A binder for this site on a bacterial phosphotyrosine protein phosphatase I domain-containing protein has to cover greasy side chains displayed on loops while also accommodating the charged groups and exposed backbone around them. Burying nonpolar surface is generally favorable, but burying a polar group without a partner carries a cost.

Target sequence: MKKYNKVIFVCNGNTCRSPMAATIFSSVKNDDKLLVASRGMVVLFDEPYNPKAVAVCAAHDMIMPNNPATQISADDFGNDTLVLTMSDAQKNKIYAEFDNAINVYTLAEYAGRPEDYEVMDPCGKGIDEYKKCFDGLYELVTGAVAKMN

The starting design, which serves as the first lead, is a helical minibinder of 71 residues: MTNEEKAEIIIDLVRDDPDLARDALGRIIRAARIPGGFSPEMIALMDDYLRIARERSPEAARMIDEVEANQ

Predicted starting complex, target first:
Amino acid sequence: MKKYNKVIFVCNGNTCRSPMAATIFSSVKNDDKLLVASRGMVVLFDEPYNPKAVAVCAAHDMIMPNNPATQISADDFGNDTLVLTMSDAQKNKIYAEFDNAINVYTLAEYAGRPEDYEVMDPCGKGIDEYKKCFDGLYELVTGAVAKMN
Amino acid sequence: MTNEEKAEIIIDLVRDDPDLARDALGRIIRAARIPGGFSPEMIALMDDYLRIARERSPEAARMIDEVEANQ
Repeated sequence: MKKYNKVIFVCNGNTCRSPMAATIFSSVKNDDKLLVASRGMVVLFDEPYNPKAVAVCAAHDMIMPNNPATQISADDFGNDTLVLTMSDAQKNKIYAEFDNAINVYTLAEYAGRPEDYEVMDPCGKGIDEYKKCFDGLYELVTGAVAKMN
Repeated sequence: MTNEEKAEIIIDLVRDDPDLARDALGRIIRAARIPGGFSPEMIALMDDYLRIARERSPEAARMIDEVEANQ
């Protein structure tokens, strides 16, 4: 079985879904040497992660790191790096834009769901939508951890 | 990255991937309106490169206006 030393979660802006996914992954992974990061497809500002995403993770005793939103780049791909997107459109765009893209899957397909299953975007919505997003990500991320073991 | 380069990213997105452009613009415009969201310095930067994008692209100007009206 292929072993990865880094996992990168990708959403559009890297302020909501992918930071929550990375935070959950860090909490539930079994390998302390496994590096975790998150990226955005388009990051116009190095803005902080969304406070509602931070708050929902904190309510589950999961501390989101204080990193700025970061755009995905060619340096993020490698044989030992797994890249998990929130949607099929993100995966397809990565392969179209980066000649060196490798090991890119949707989080859903990697966790055993249909490839076109899209993780709901809570951005611009209330705390209840962030809680629902967290719950869905928790299920998918725990499935991804199980597959990697 | 200069403000002109950032404005060209917006213009290219509006032309090539309008759904992603609306999403990205919505995030920053919404963040600028939330108390404690953007610093005054970040708001000034955002205003500057949105102004440049409007000047250089009527399509970007229309989308920025649309997004601002819907926030």

All structures and binding outcomes described here are computed, and none has been measured in an experiment.

Binder helices 1 and 3 lie against the target's Val42, Leu44 and Phe45, while helix 2 also reaches the target's Asn12, Gly13 and Cys123. Every change is made in the binder, and each design is built from and compared with the current lead.

The first design has glutamate in place of Leu13, in helix 1, and predicted affinity is about the same. Leucine rests against the target's Val42, and so does glutamate. The nonpolar stem of the side chain may be all this contact needs. The starting design remains the current lead.

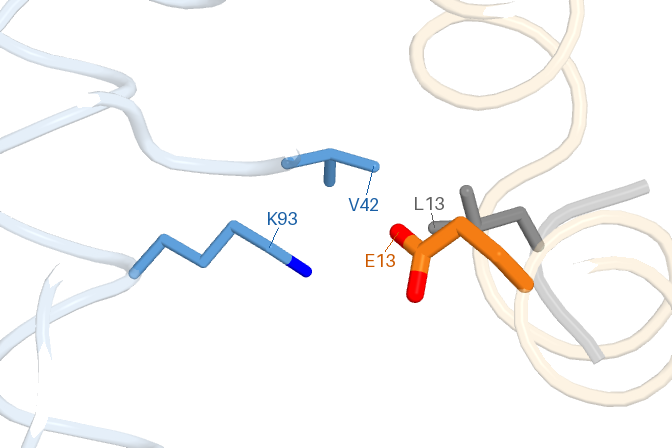
Glutamate in place of Leu13 near target Val42 and Lys93, with the old side chain gray, the new one orange and target residues blue, as in all close-ups. Each close-up shows one of several predicted models, with close polar atoms joined by dashes; a bond that most other predictions lack is treated as absent in the text.

Valine in place of Leu13 also leaves predicted binding essentially unchanged. The shorter side chain still reaches the target's Val42. New contacts elsewhere, including a salt bridge from binder Lys6 to target Asp46, bring no net benefit, and the change is not kept.

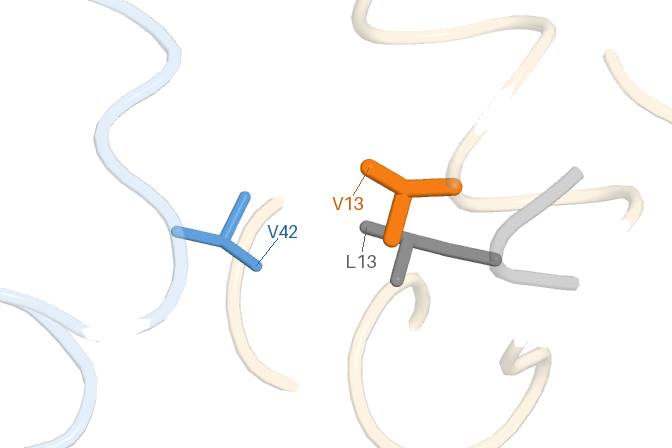
Valine in place of Leu13, beside target Val42.

With arginine in place of Asp17 and serine in place of Asp23, predicted binding is weaker. In the current lead, Asp17, in the loop after helix 1, forms a salt bridge with the target's Lys93. Asp23, in helix 2, hydrogen bonds to the target's Asn12 but lies near the like charge of its Asp121. The variant cannot be placed reliably on the target. Arginine facing lysine is a plausible cause, although the two changes are not separated.

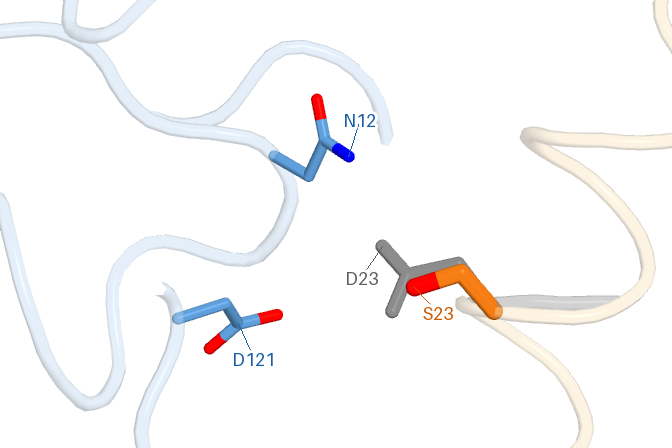
Serine in place of Asp23, overlaid on the current lead's pose, with target Asn12 and Asp121.

Phenylalanine in place of Leu20, together with leucine in place of Arg27, is predicted to diminish binding. Both positions are in helix 2. Leu20 nestles among the target's Asn12, Val42 and Lys93, while Arg27 lies along the target's Asn12, Gly13 and Cys123 and hydrogen bonds to the backbone of its Val42. No dependable binding arrangement emerges. The ring could crowd its neighbors, and a leucine side chain cannot make that bond.

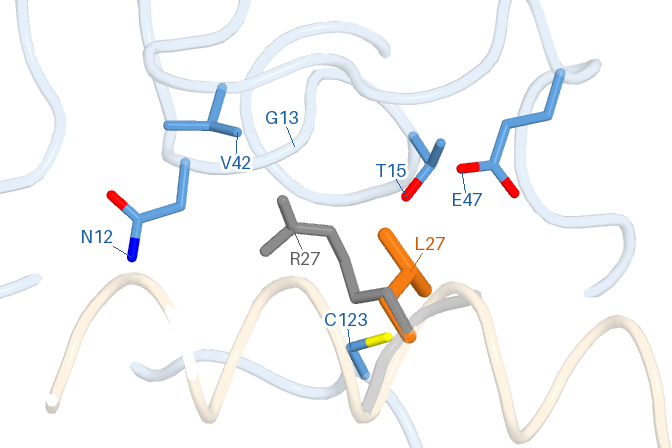
Leucine in place of Arg27, overlaid on the current lead's pose, with target Asn12, Gly13, Val42 and Cys123.

The next design carries leucine in place of Asp23 and threonine in place of Arg27, and its predicted affinity is lower. Its position on the target is uncertain. Leucine cannot hydrogen bond to the target's Asn12, and threonine is probably too short to reach the backbone that arginine engages, so either change could be responsible.

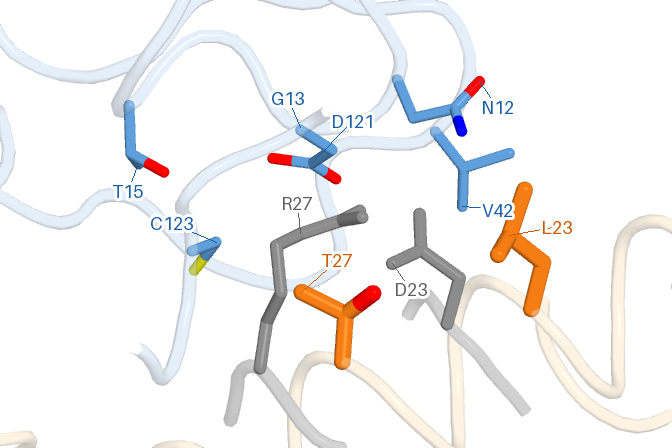
Threonine in place of Arg27 and leucine in place of Asp23, with target Asn12, Val42, Asp121 and Cys123.

Combining glutamate in place of Arg27 with alanine in place of Met42 gives weaker predicted binding. Again the model settles on no clear complex. Glutamate reverses the charge and cannot donate a hydrogen bond to a backbone carbonyl, while alanine removes most of a helix 3 side chain that touches the target's Phe45 and Glu47. The starting design is still the current lead.

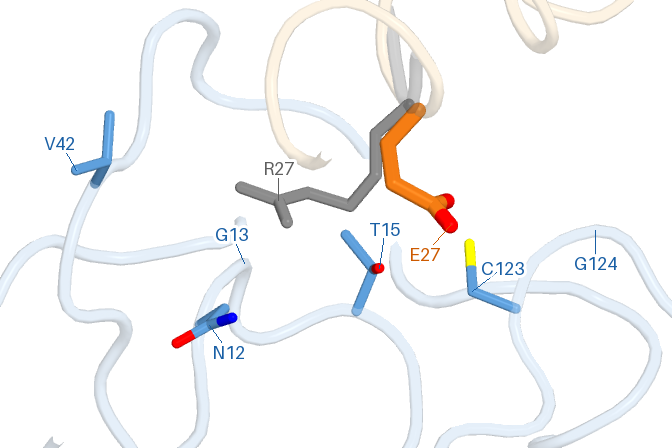
Glutamate in place of Arg27, overlaid on the current lead's pose, with target Asn12, Gly13, Val42 and Cys123.

Alanine in place of Ile10 and tyrosine in place of Leu13 together make little difference to predicted affinity. These helix 1 positions keep their respective contacts with the target's Leu44 and Val42, and the tyrosine adds a hydrogen bond to the target's Gln71. Elsewhere some packing is gained, but binder Asp23 loses its bond to target Asn12 and binder Tyr49 leaves target Phe45. Gains and losses may cancel, and neither change is kept.

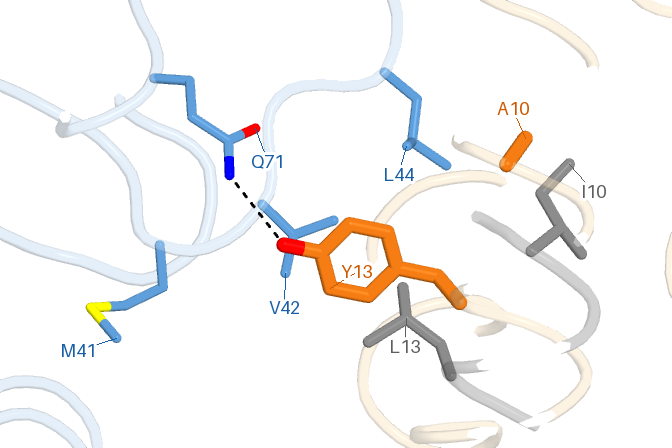
Tyrosine in place of Leu13 and alanine in place of Ile10, with target Met41, Val42, Leu44 and Gln71.

Valine in place of Met46 and valine in place of Arg56, both in helix 3, are together predicted to boost binding. Position 46 touches the target's Phe45 before and after, whereas position 56 has no lasting contact in either design. Binder Lys6 now meets target Phe45 and binder Ile9 meets target Leu44, although binder Phe38 moves off Phe45. The compact valine at 46 may let helix 1 settle closer, but an indirect effect from position 56 cannot be excluded. This design becomes the current lead.

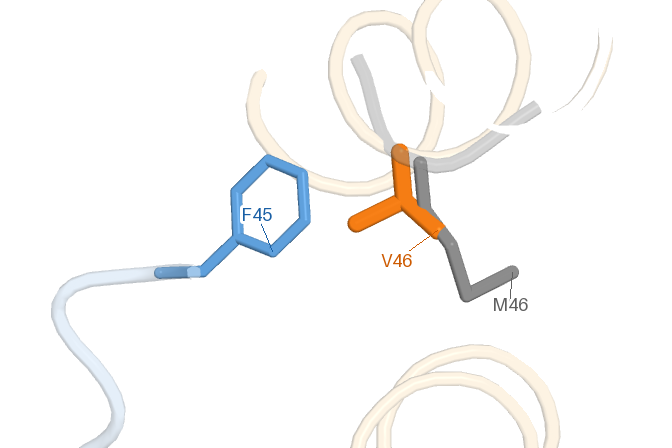
Valine in place of Met46, beside target Phe45.

With leucine in place of Ile28, in helix 2, and leucine in place of Phe38, in the following loop, predicted affinity is lower. Position 28 now touches the target's Leu44 as well as its Phe45, and position 38 trades the target's Glu47 for Phe45. However, binder Lys6 loses its packing against Leu44 and Phe45 and the hydrogen bond it makes to the Leu44 backbone in the current lead. The reshaped patch seems to cost helix 1 part of its hold.

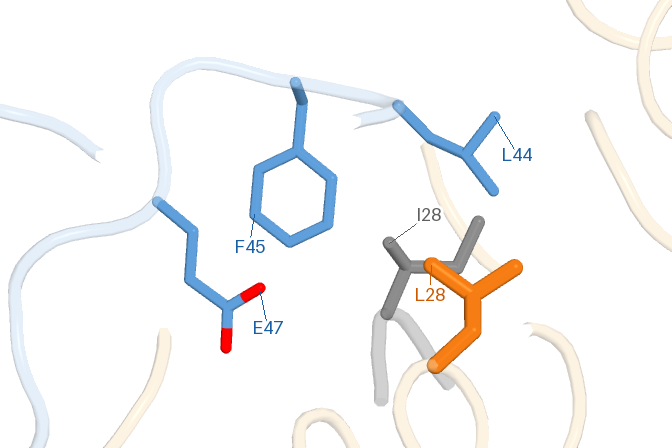
Leucine in place of Ile28, with target Leu44, Phe45 and Glu47.

Histidine in place of Leu45, in helix 3, is predicted to diminish binding. The leucine only grazes the target's Phe45, and histidine makes no persistent contact. Binder Lys6 and Tyr49 both lose touch with that ring, although binder Phe38 regains it. A polar residue here may unsettle the neighbors that do the actual packing.

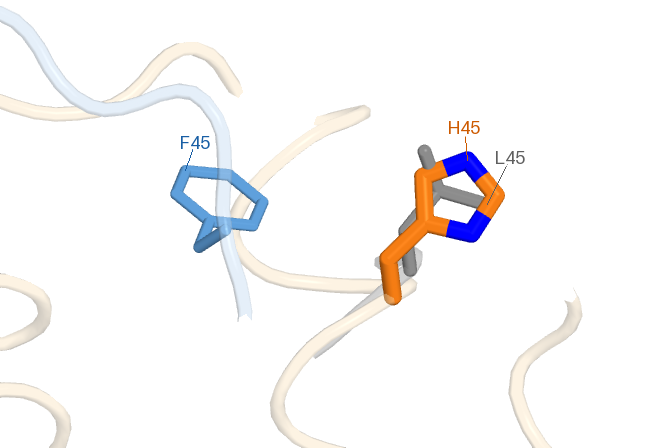
Histidine in place of Leu45, near target Phe45.

Predicted binding is weaker with glutamate in place of Lys6 and phenylalanine in place of Ile9, both in helix 1. The phenylalanine extends the contact at position 9 from the target's Leu44 to its Val42. Glutamate, however, merely brushes the target's Leu44 and Phe45 and lacks the backbone hydrogen bond that lysine makes. That loss may outweigh the extra packing, though neither change is tested alone.

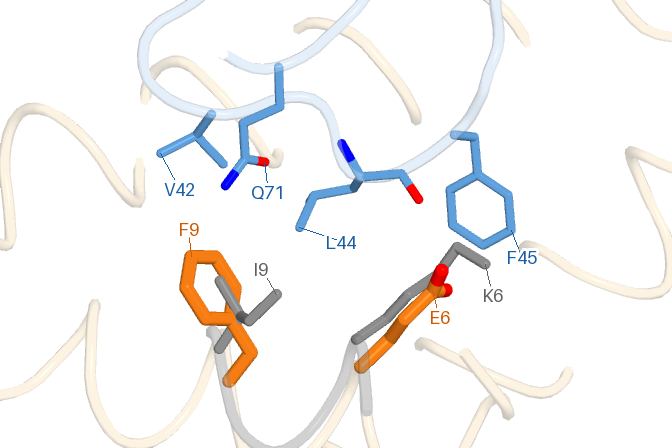
Phenylalanine in place of Ile9 and glutamate in place of Lys6, with target Val42, Leu44, Phe45 and Gln71.

A design with tyrosine in place of Asp17 and valine in place of Ala24 has much lower predicted affinity. No trustworthy model of its complex is obtained. Tyrosine gives up the salt bridge to the target's Lys93, and valine adds bulk in helix 2 where alanine already touches the target's Val42. Lost charge pairing, crowding or both could explain the drop.

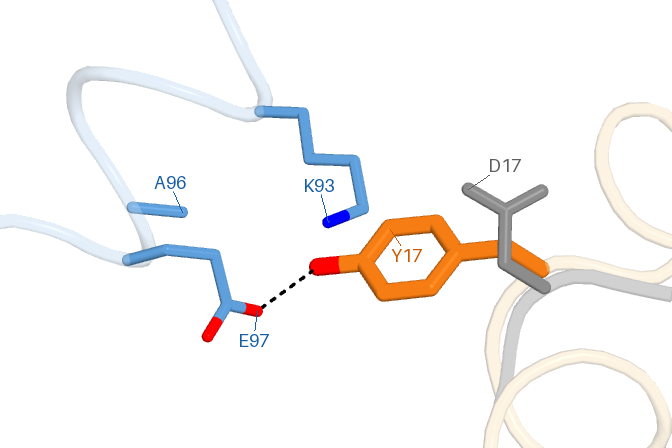
Tyrosine in place of Asp17, with target Lys93, Ala96 and Glu97.

Phenylalanine in place of Tyr49, in helix 3, is predicted to boost binding greatly. Both rings lie against the target's Leu44 and Phe45, and they differ only by a hydroxyl. Binder Phe38 returns to target Phe45, while binder Asp23 loses its hydrogen bond to target Asn12 and binder Arg27 no longer touches that residue. These shifts alone do not account for so large a gain; more likely, the hydroxyl is costly to bury in a nonpolar patch. This design becomes the current lead, retaining both valines.

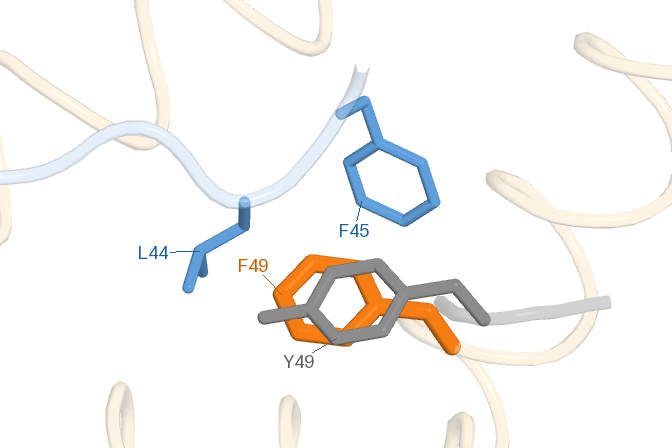
Phenylalanine in place of Tyr49, with target Leu44 and Phe45.

With phenylalanine in place of Arg27, predicted affinity is lower. The ring covers the target's Gly13 and Cys123, as arginine does, and adds its Asn12, while binder Asp23 recovers its bond to Asn12. The hydrogen bond to the target's Val42 backbone is gone, which suggests that packing cannot replace it.

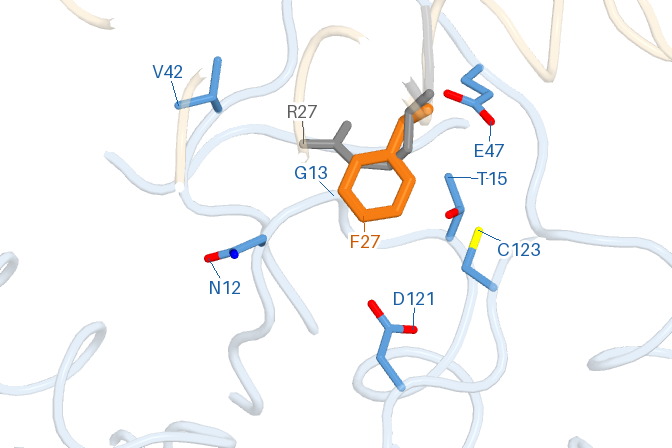
Phenylalanine in place of Arg27, with target Asn12, Gly13, Val42 and Cys123.

Leucine in place of Asp23 and glutamine in place of Met42 give weaker predicted binding. Leucine removes the like charge near the target's Asp121 but scarcely reaches its Asn12. Glutamine exchanges packing on the target's Phe45 for a hydrogen bond to the backbone of its Asp46. These apparent polar gains do not seem to repay the lost packing.

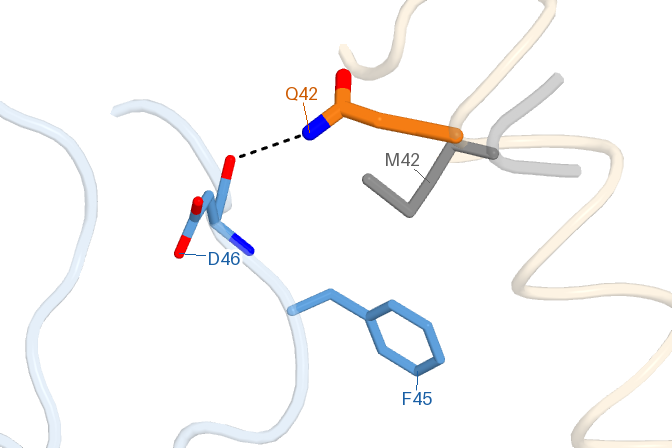
Glutamine in place of Met42, with target Phe45 and Asp46.

Leucine in place of Arg27, now on its own, is predicted to diminish binding. It preserves the contacts with the target's Gly13 and Cys123, and binder Asp23 again bonds to target Asn12. As with phenylalanine, the bond to the target's Val42 backbone is missing, supporting the inference that arginine's polar tip matters.

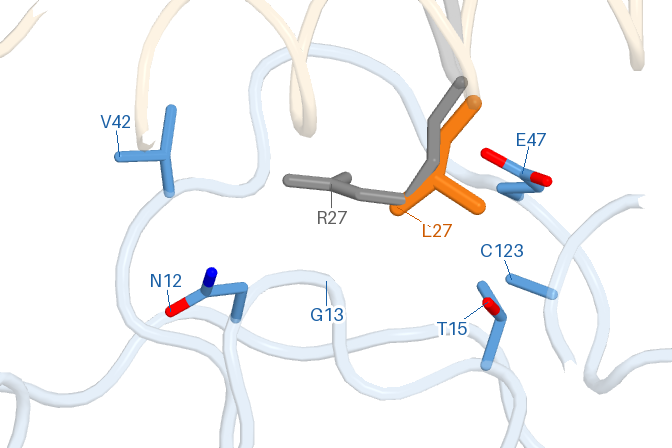
Leucine in place of Arg27, with target Asn12, Gly13, Val42 and Cys123.

Predicted binding is far weaker with glutamine in place of Leu13 and tyrosine in place of Asp23. Glutamine stays against the target's Val42 and adds a hydrogen bond to its Lys93, while tyrosine keeps the contact with the target's Asn12. Binder Arg27, though unchanged, loses its backbone hydrogen bond. Because position 13 tolerates other replacements, the bulky tyrosine one helical turn from Arg27 is the likelier cause, but it is not isolated.

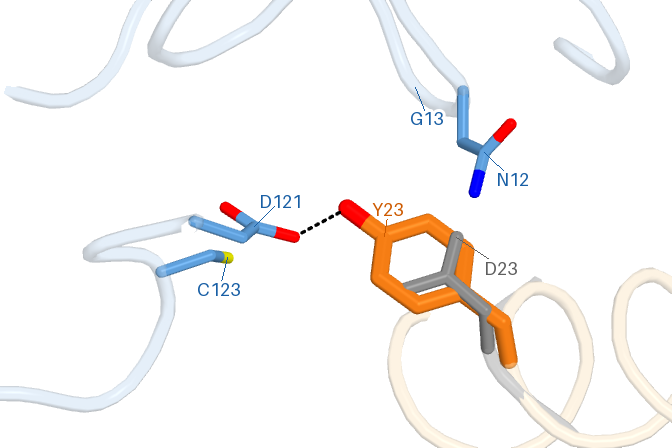
Tyrosine in place of Asp23, with target Asn12, Gly13, Asp121 and Cys123.

Glutamate in place of Ala31, in helix 2, leaves predicted affinity about where it was. The contact shifts from the target's Glu47 to its Pro48, perhaps because the longer side chain can turn away from the like charge. The change is not carried forward.

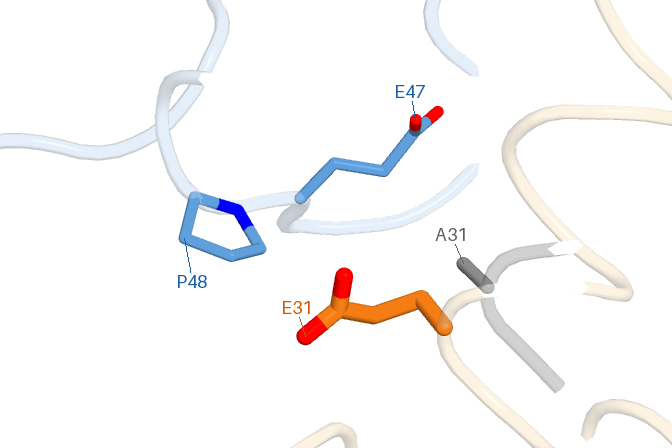
Glutamate in place of Ala31, with target Glu47 and Pro48.

Leucine in place of Arg27, combined with tyrosine in place of Phe49, gives much lower predicted affinity. The binder has no convincing placement on the target. The pair removes the donor to the target's Val42 backbone and returns a hydroxyl to its Leu44 and Phe45 patch, and the single changes at these positions suggest that both contribute.

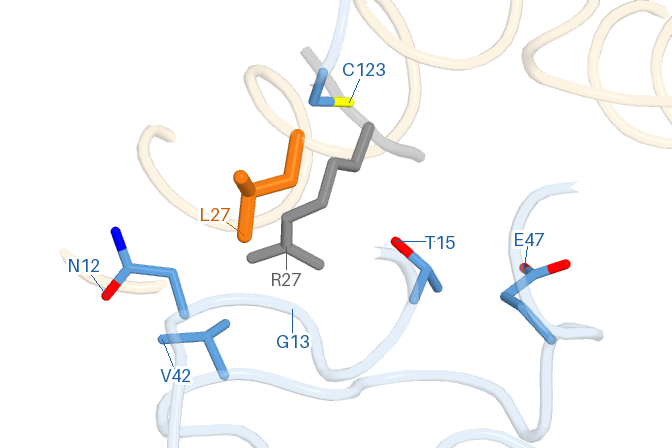
Leucine in place of Arg27 in the design that also has Tyr49, with target Asn12, Gly13, Val42 and Cys123.

The best design overall has valine in place of Met46, phenylalanine in place of Tyr49 and valine in place of Arg56. Its predicted binding is far stronger than that of the starting design, and its interface is modelled with confidence.

Final sequence: MTNEEKAEIIIDLVRDDPDLARDALGRIIRAARIPGGFSPEMIALVDDFLRIAREVSPEAARMIDEVEANQ

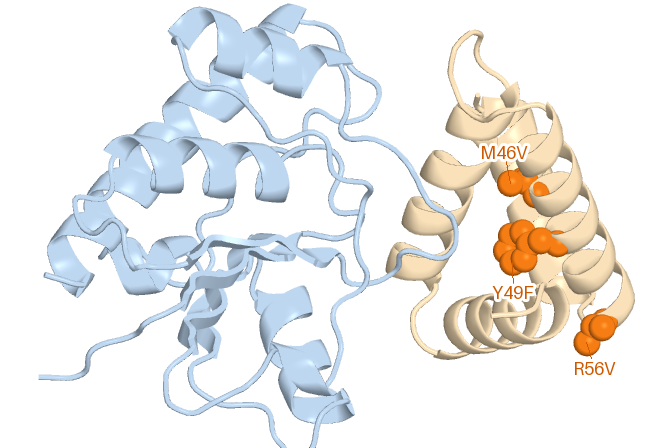
The whole final complex, with the target pale blue, the binder pale orange and side chains that differ from the start as orange spheres.

The predictions favor a close-fitting nonpolar cover for the target's Leu44 and Phe45, supplied by binder Ile9, Ile28, Phe38, Met42, Val46 and Phe49, with Leu45 alongside. The clearest preference is for an aromatic ring without a hydroxyl at position 49; the valines at 46 and 56 are supported only as a pair. Around the target's Val42, the favored arrangement retains binder Leu20 and the small Ala24, while position 13 accepts varied side chains. Position 31, at the edge, accepts alanine or glutamate.

The predictions also favor specific polar anchors, above all binder Arg27 bonding to the target's Val42 backbone. Binder Lys6 at the target's Leu44 backbone and binder Asp17 opposite the target's Lys93 appear worth keeping, as does binder Asp23 despite the nearby target Asp121, although these are changed only in combinations. They disfavor nonpolar replacements at 27, polar groups in or beside the Phe45 patch and, less certainly, added bulk at 20, 23 or 24. A new contact is not expected to help if it displaces one of these anchors.